# A helical minibinder against YizA

The site on YizA, an uncharacterized protein from Bacillus subtilis, mixes hydrophobic side chains with charged and hydrogen-bonding groups across a helix and its neighbouring loop. A binder has to cover the greasy parts while giving partners to any polar groups it shields from water.

Target sequence: MMKFFEYNWQVRDQWFTWCHQLTTEELLKNRLGGVENILYTLFHIIDVEYSWIRAIQGKEDIAVQFADYQTLNKVKSLSNTFRTEIIDVLQTHSDQIKDELVSVPWETGVLYTRDEILHHIIAHEIHHIGQLSVWARELKLSPVSASFIGRTLKPIHSY

Starting design, 83 residues: RDFKAEVKGSTDLEKPASEILEELKGLGSGLTEDQQKAFDEYKEDIEDSKELAKKYEGSEEQQKIFALMAADLLNTFQELLAQ

The predicted pose of the binder on its target:
Amino acid sequence: MMKFFEYNWQVRDQWFTWCHQLTTEELLKNRLGGVENILYTLFHIIDVEYSWIRAIQGKEDIAVQFADYQTLNKVKSLSNTFRTEIIDVLQTHSDQIKDELVSVPWETGVLYTRDEILHHIIAHEIHHIGQLSVWARELKLSPVSASFIGRTLKPIHSY
Amino acid sequence: RDFKAEVKGSTDLEKPASEILEELKGLGSGLTEDQQKAFDEYKEDIEDSKELAKKYEGSEEQQKIFALMAADLLNTFQELLAQ
């Protein structure tokens, strides 16, 4: 499971680098498919990841607003800022606690396992990243590689 | 240095961003054209983070986010200059 977080973070960071070839206007242009636009897609991935990680910790949700993060550098910096806390949570994860029930602040009376939440975070990002590849090709640009095979990943414990 | 611990004081939330902006200004000489463009963009984003911290004065958690972002933006620009 941890290797999928490592993969997702490496791919996400490569998409941030990829985005430097576009203007802020191009990143914010609403497009068909996916969710709104390229910049919002990255913001949404980051917001959902962090919201679920806060739920695992028993913390209240933080309602970040996309209107406050309208540049590539701010969205990337938000990703960096959240990742420090997420690493600490993932470094403490083990098979002994994977089935612990988590109460979520946005859904009264509903419980999910820790393991289910972590797998949802992984799958949710992969799903949305797929849309970026479609938009890249519509722009006549080469997408970031989606391959898991052949990557040198940064282990979560090496942070 | 634990930057998160320094920013936790609510009455001093603008102080780290102001110090970060002063440090950024010290990097603003001898830049190439591309570096100057990046400098202007990072400066604006750091200034926005300072203003957003004021906007979210009632949220200690949001103020921490914007303070940490300001520091991260400066660090990212410094790394860009070192390339």

All structures and outcomes here are computed, and none has been tested by experiment.

From binder helix 3, Y42 rests on target N73, D45 and D48 meet target T71 and K74, and L52, K55 and Y56 surround target D68. Helix 4 runs from target I62 along the face bearing S77, L78 and F82. Below, residues belong to the binder unless marked as the target's. Each mutant is built on and compared with the working design, the best so far.

## Helix 3 and the target loop

When D45E/L52I/Y56H/E61D is introduced, the predicted complex is weaker. E45 keeps the hydrogen bond to target T71 and adds a salt bridge to target K74, but Y42 leaves target N73. I52 and D61 keep their predecessors' contacts. Target D68 still hydrogen-bonds to position 56 but loses its ring packing and the K55 salt bridge, which may outweigh the gain.

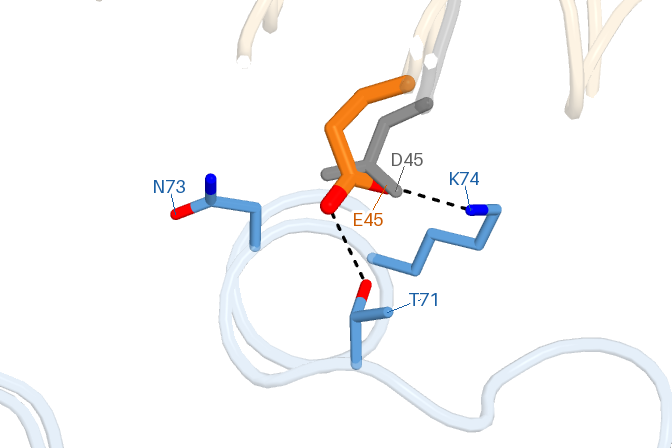
D45E beside target T71, N73 and K74, with the old side chain gray, the new one orange and target residues blue. Dashes in these pictures mark polar contacts in a single prediction; the text goes by what most predictions agree on, which may be fewer bonds.

If the binder undergoes D45E/Q62H, the complex is expected to form far less readily. E45 again reaches target K74 as Y42 loses target N73, suggesting that the longer acid displaces its neighbour. H62 holds the backbone of target A63 but stops packing against target I62, and contacts with target R54 and F82 also disappear.

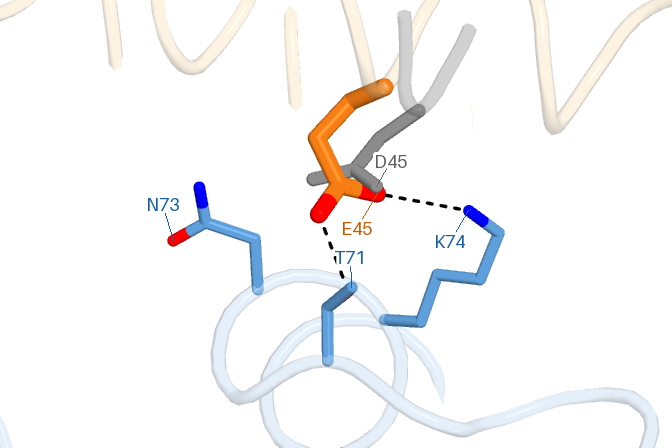
D45E with target T71, N73 and K74.

## Helix 4 and its flanking contacts

Modeling suggests that, upon E61K/M69V, the binder retains its affinity. K61 swaps a salt bridge with target R54 for one with target E60, so either charge finds a partner. V69 keeps target S77 and L78 but lacks methionine's reach to target Y69 and K74. Neither mutation is carried forward.

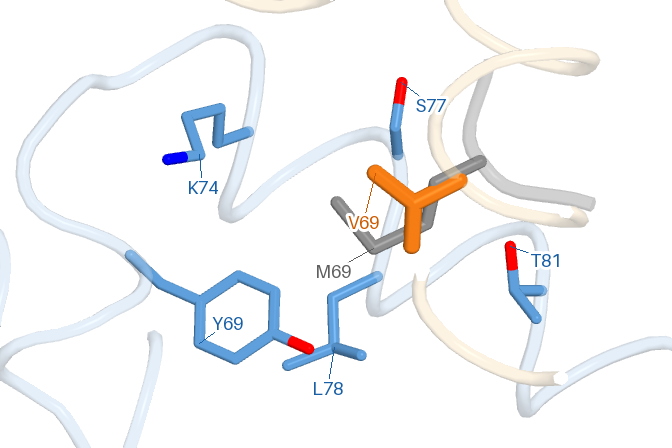
M69V among target Y69, K74, S77 and L78.

The K4R/Q62H/F66Y/N75E mutant is predicted to bind slightly worse. Positions 4 and 75 have no stable target contact before or after, and H62 preserves glutamine's contacts. Y66 only grazes target Y69, where phenylalanine packs, and Y56 lets go of target D68. Either loss could contribute.

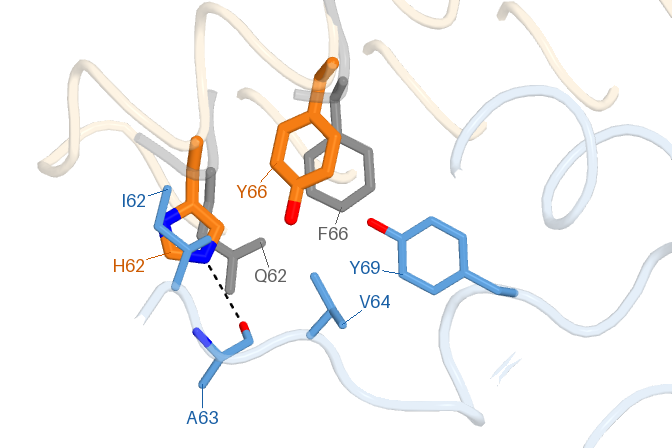
Q62H and F66Y near target I62, A63 and Y69.

With L52K/I65N/M69L/D72T, the modelled complex is far weaker. The original residues touch target D68, I62, F82, S77 and N80, among others. The mutant cannot be placed reliably, so no new contacts explain the result, although a polar asparagine facing hydrophobic target I62 and F82 is a plausible liability.

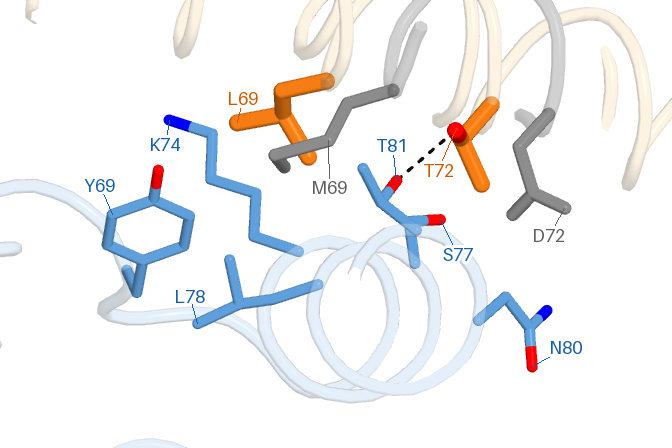
M69L and D72T with target S77, L78 and N80.

If the binder takes F66K/L73M, the complex is expected to form about as readily. K66 replaces ring packing on target Y69 with a hydrogen bond, and M73 adds target K74 to leucine's contacts. Meanwhile K55 and Y56 release target D68, perhaps cancelling any benefit. The working design stays unchanged.

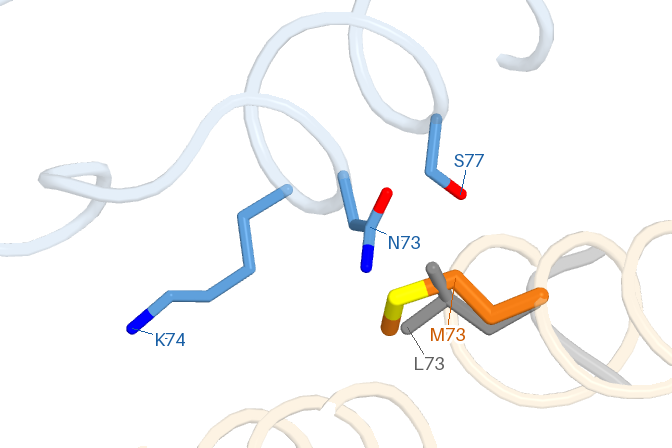
L73M beside target N73, K74 and S77.

## Polar partners on both helices

Modeling suggests that, upon D45F/K55E, the binder loses much of its affinity. F45 lies against target K74 but cannot supply aspartate's hydrogen bond to target T71. E55 puts a negative charge beside target D68, probably turning attraction into repulsion.

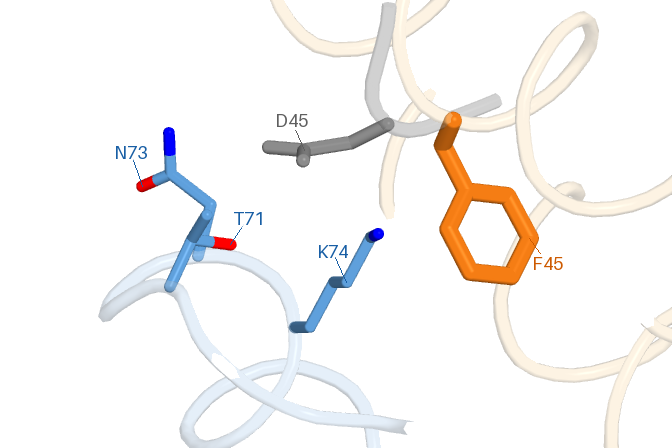
D45F with target T71, N73 and K74.

For Q62H/D72Q/L73M/N75E, the prediction is worse binding. H62 and M73 keep the existing contacts, and E75 finds no steady partner. The short D72 hydrogen-bonds to target S77 and N80, whereas Q72 bonds to the backbone of target T81 instead. That may be a poor exchange, though contacts with target R54 and Y69 also suffer.

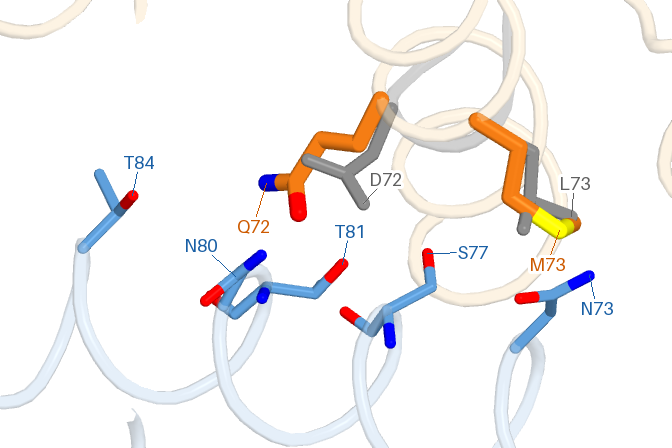
D72Q and L73M along target N73, S77, N80 and T81.

## The two ends of the helix 4 contact

When Q62F/T76L is introduced, the computed complex is far weaker. F62 still covers target I62, but its ring cannot hydrogen-bond to the backbone of target A63, a likely cost. Packing on target D68, Y69 and F82 also thins, while L76 only skims the target, much like threonine.

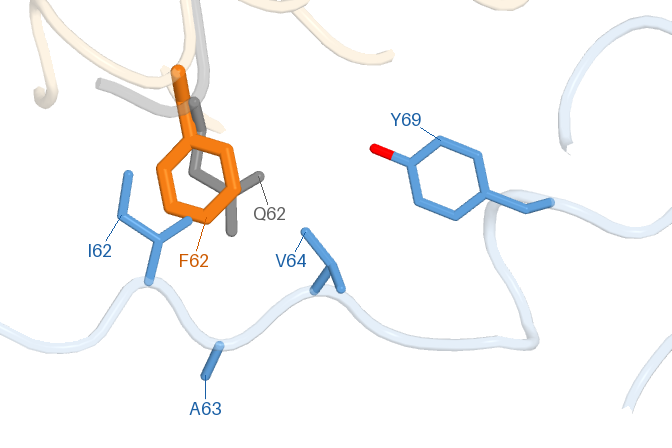
Q62F beside target I62, A63 and V64.

After E61L/I65L, the complex is expected to form about as readily. L61 gives up the salt bridge to target R54 and lies against target E60 and I62. L65 shifts from target I62 toward L78 and T81 while keeping F82, so this patch seems to accept another aliphatic shape. The pair is not kept.

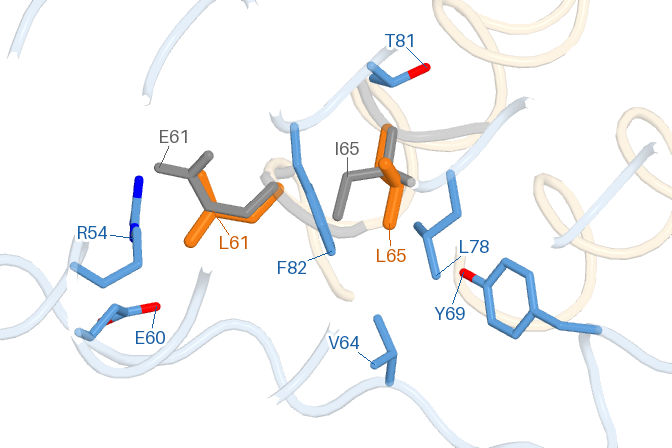
I65L and E61L with target R54, E60, L78, T81 and F82.

Modeling suggests that the binder retains its affinity upon Q62H/F66A. H62 maintains the contacts with target I62 and A63, while A66 no longer reaches target Y69. The ring at 66 appears dispensable, although new helix 1 contacts with target T84 and D88 may compensate. The working design stands.

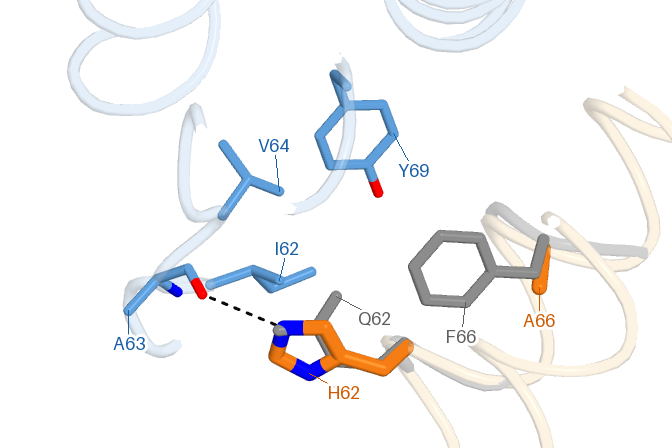
Q62H and F66A near target I62, A63 and Y69.

The K55E/S59D/L73D/T76I mutant is predicted to bind far worse. E55 again faces the like charge of target D68. D73 hydrogen-bonds to target S77 but gives up leucine's packing, and a carboxylate is probably costly to desolvate here. D45 also loses target T71, while positions 59 and 76 still make little or no contact.

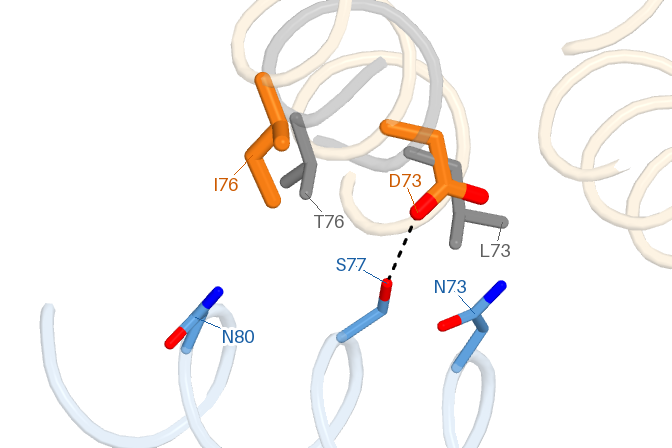
L73D and T76I with target N73, S77 and N80.

When K25E/Q62Y is introduced, the predicted complex is weaker. Position 25 has no lasting target contact in either form. Y62 keeps the backbone bond to target A63 and adds packing there, yet Y56 loses target D68. The bulky ring may disturb the neighbouring fit.

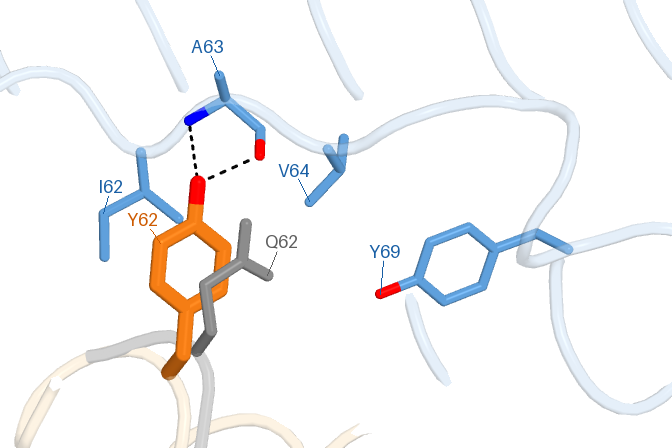
Q62Y beside target I62, A63 and V64.

## The centre and rim of helix 4

If the binder undergoes E61Q/M69V, the complex is expected to form slightly more readily, and this becomes the working design. Q61 keeps target I62 without the salt bridge to target R54. V69 again sits on target S77 and L78, and F66 gains target D68 as I65 loses target F82. Compact valine may fit well, but the contacts do not clearly explain the small gain.

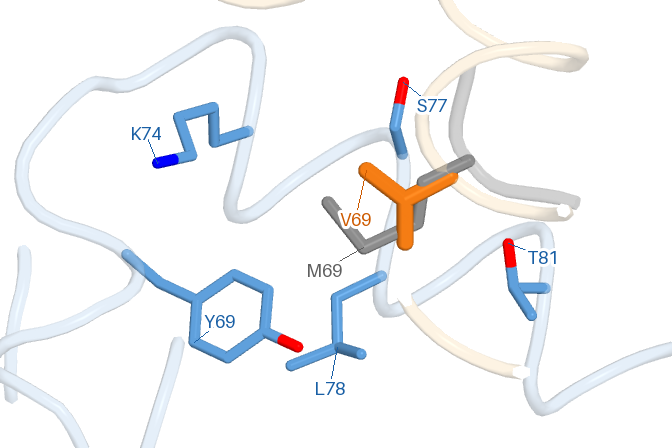
M69V among target Y69, K74, S77 and L78.

Modeling suggests that, upon A17V/Q61E, the binder gains affinity, and both mutations are kept. Restoring glutamate recovers the salt bridge to target R54, and I65 returns to target F82. V17, like alanine, has no steady target contact but could act through the binder's fold, so the credit cannot go to E61 alone.

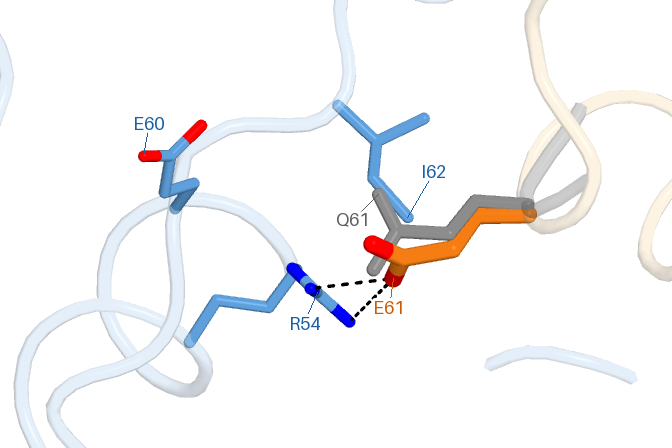
Q61E with target R54, E60 and I62.

For K8R/P16M/L73M/T76S, the prediction is better binding, and all four enter the working design. M73 packs against target N73 and K74, where leucine meets target N73 and S77. D45 takes over from Y42 in hydrogen-bonding to target N73. Positions 8 and 76 remain marginal contacts. Replacing proline at 16 may steady helix 2 away from the interface, but no mutation is isolated.

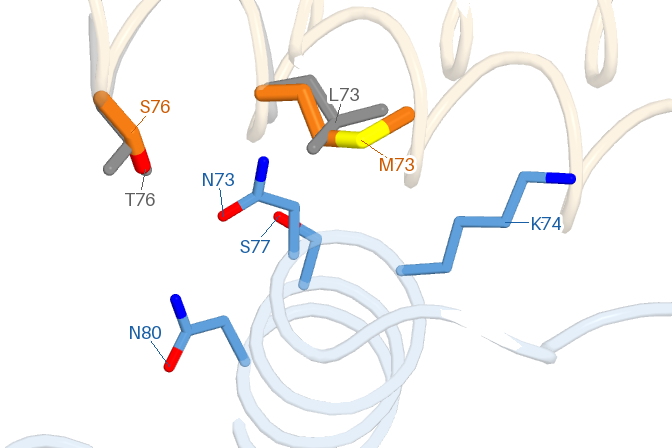
L73M and T76S along target N73, K74, S77 and N80.

When K55R/S76E is introduced, the modelled complex is about as tight as before. Where serine merely brushes target S77, E76 forms a salt bridge with target K76 and a hydrogen bond with target N80. R55, however, loses lysine's salt bridge to target D68. The effects may cancel, and neither mutation is kept.

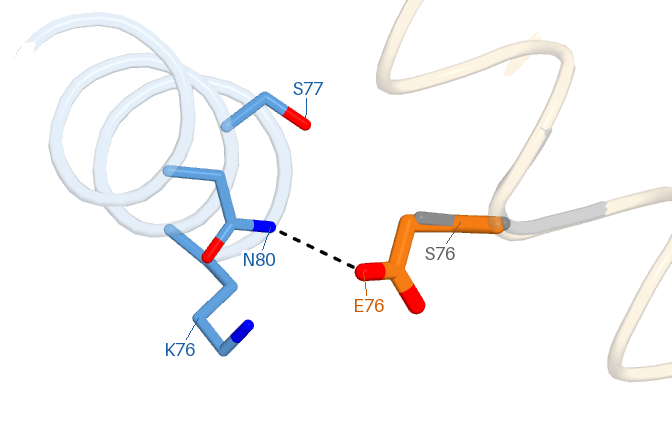
S76E beside target K76, S77 and N80.

## The whole interface

The best design carries K8R/P16M/A17V/M69V/L73M/T76S. It is predicted to bind far better than the start, with a confidently modelled interface.

Final sequence: RDFKAEVRGSTDLEKMVSEILEELKGLGSGLTEDQQKAFDEYKEDIEDSKELAKKYEGSEEQQKIFALVAADMLNSFQELLAQ

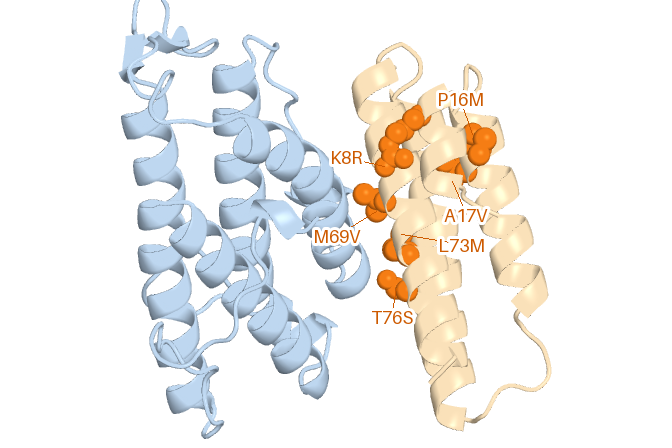
The final complex, with the target pale blue, the binder pale orange and side chains that differ from the start as orange spheres.

On helix 3, the predictions favor short acids at 45 and 48 facing target T71 and K74, with Y42 on target N73 and L52, K55 and Y56 around target D68. On helix 4, they favor aliphatic side chains at 65, 68 and 69 against target L78, T81 and F82, and methionine or leucine at 73. Beside these sit a hydrogen-bonding residue at 62, preferably glutamine, for the backbone of target A63, and aspartate at 72 for target S77 and N80. Positions 61 and 66 are more permissive: in the final model, E61 packs on target I62 without its salt bridge.

The predictions disfavor designs with an acid at 55 or 73, a larger residue at 45, phenylalanine or tyrosine at 62, asparagine at 65, or a replacement for D72. Each of these appears only alongside other mutations, so the individual warnings are inferences.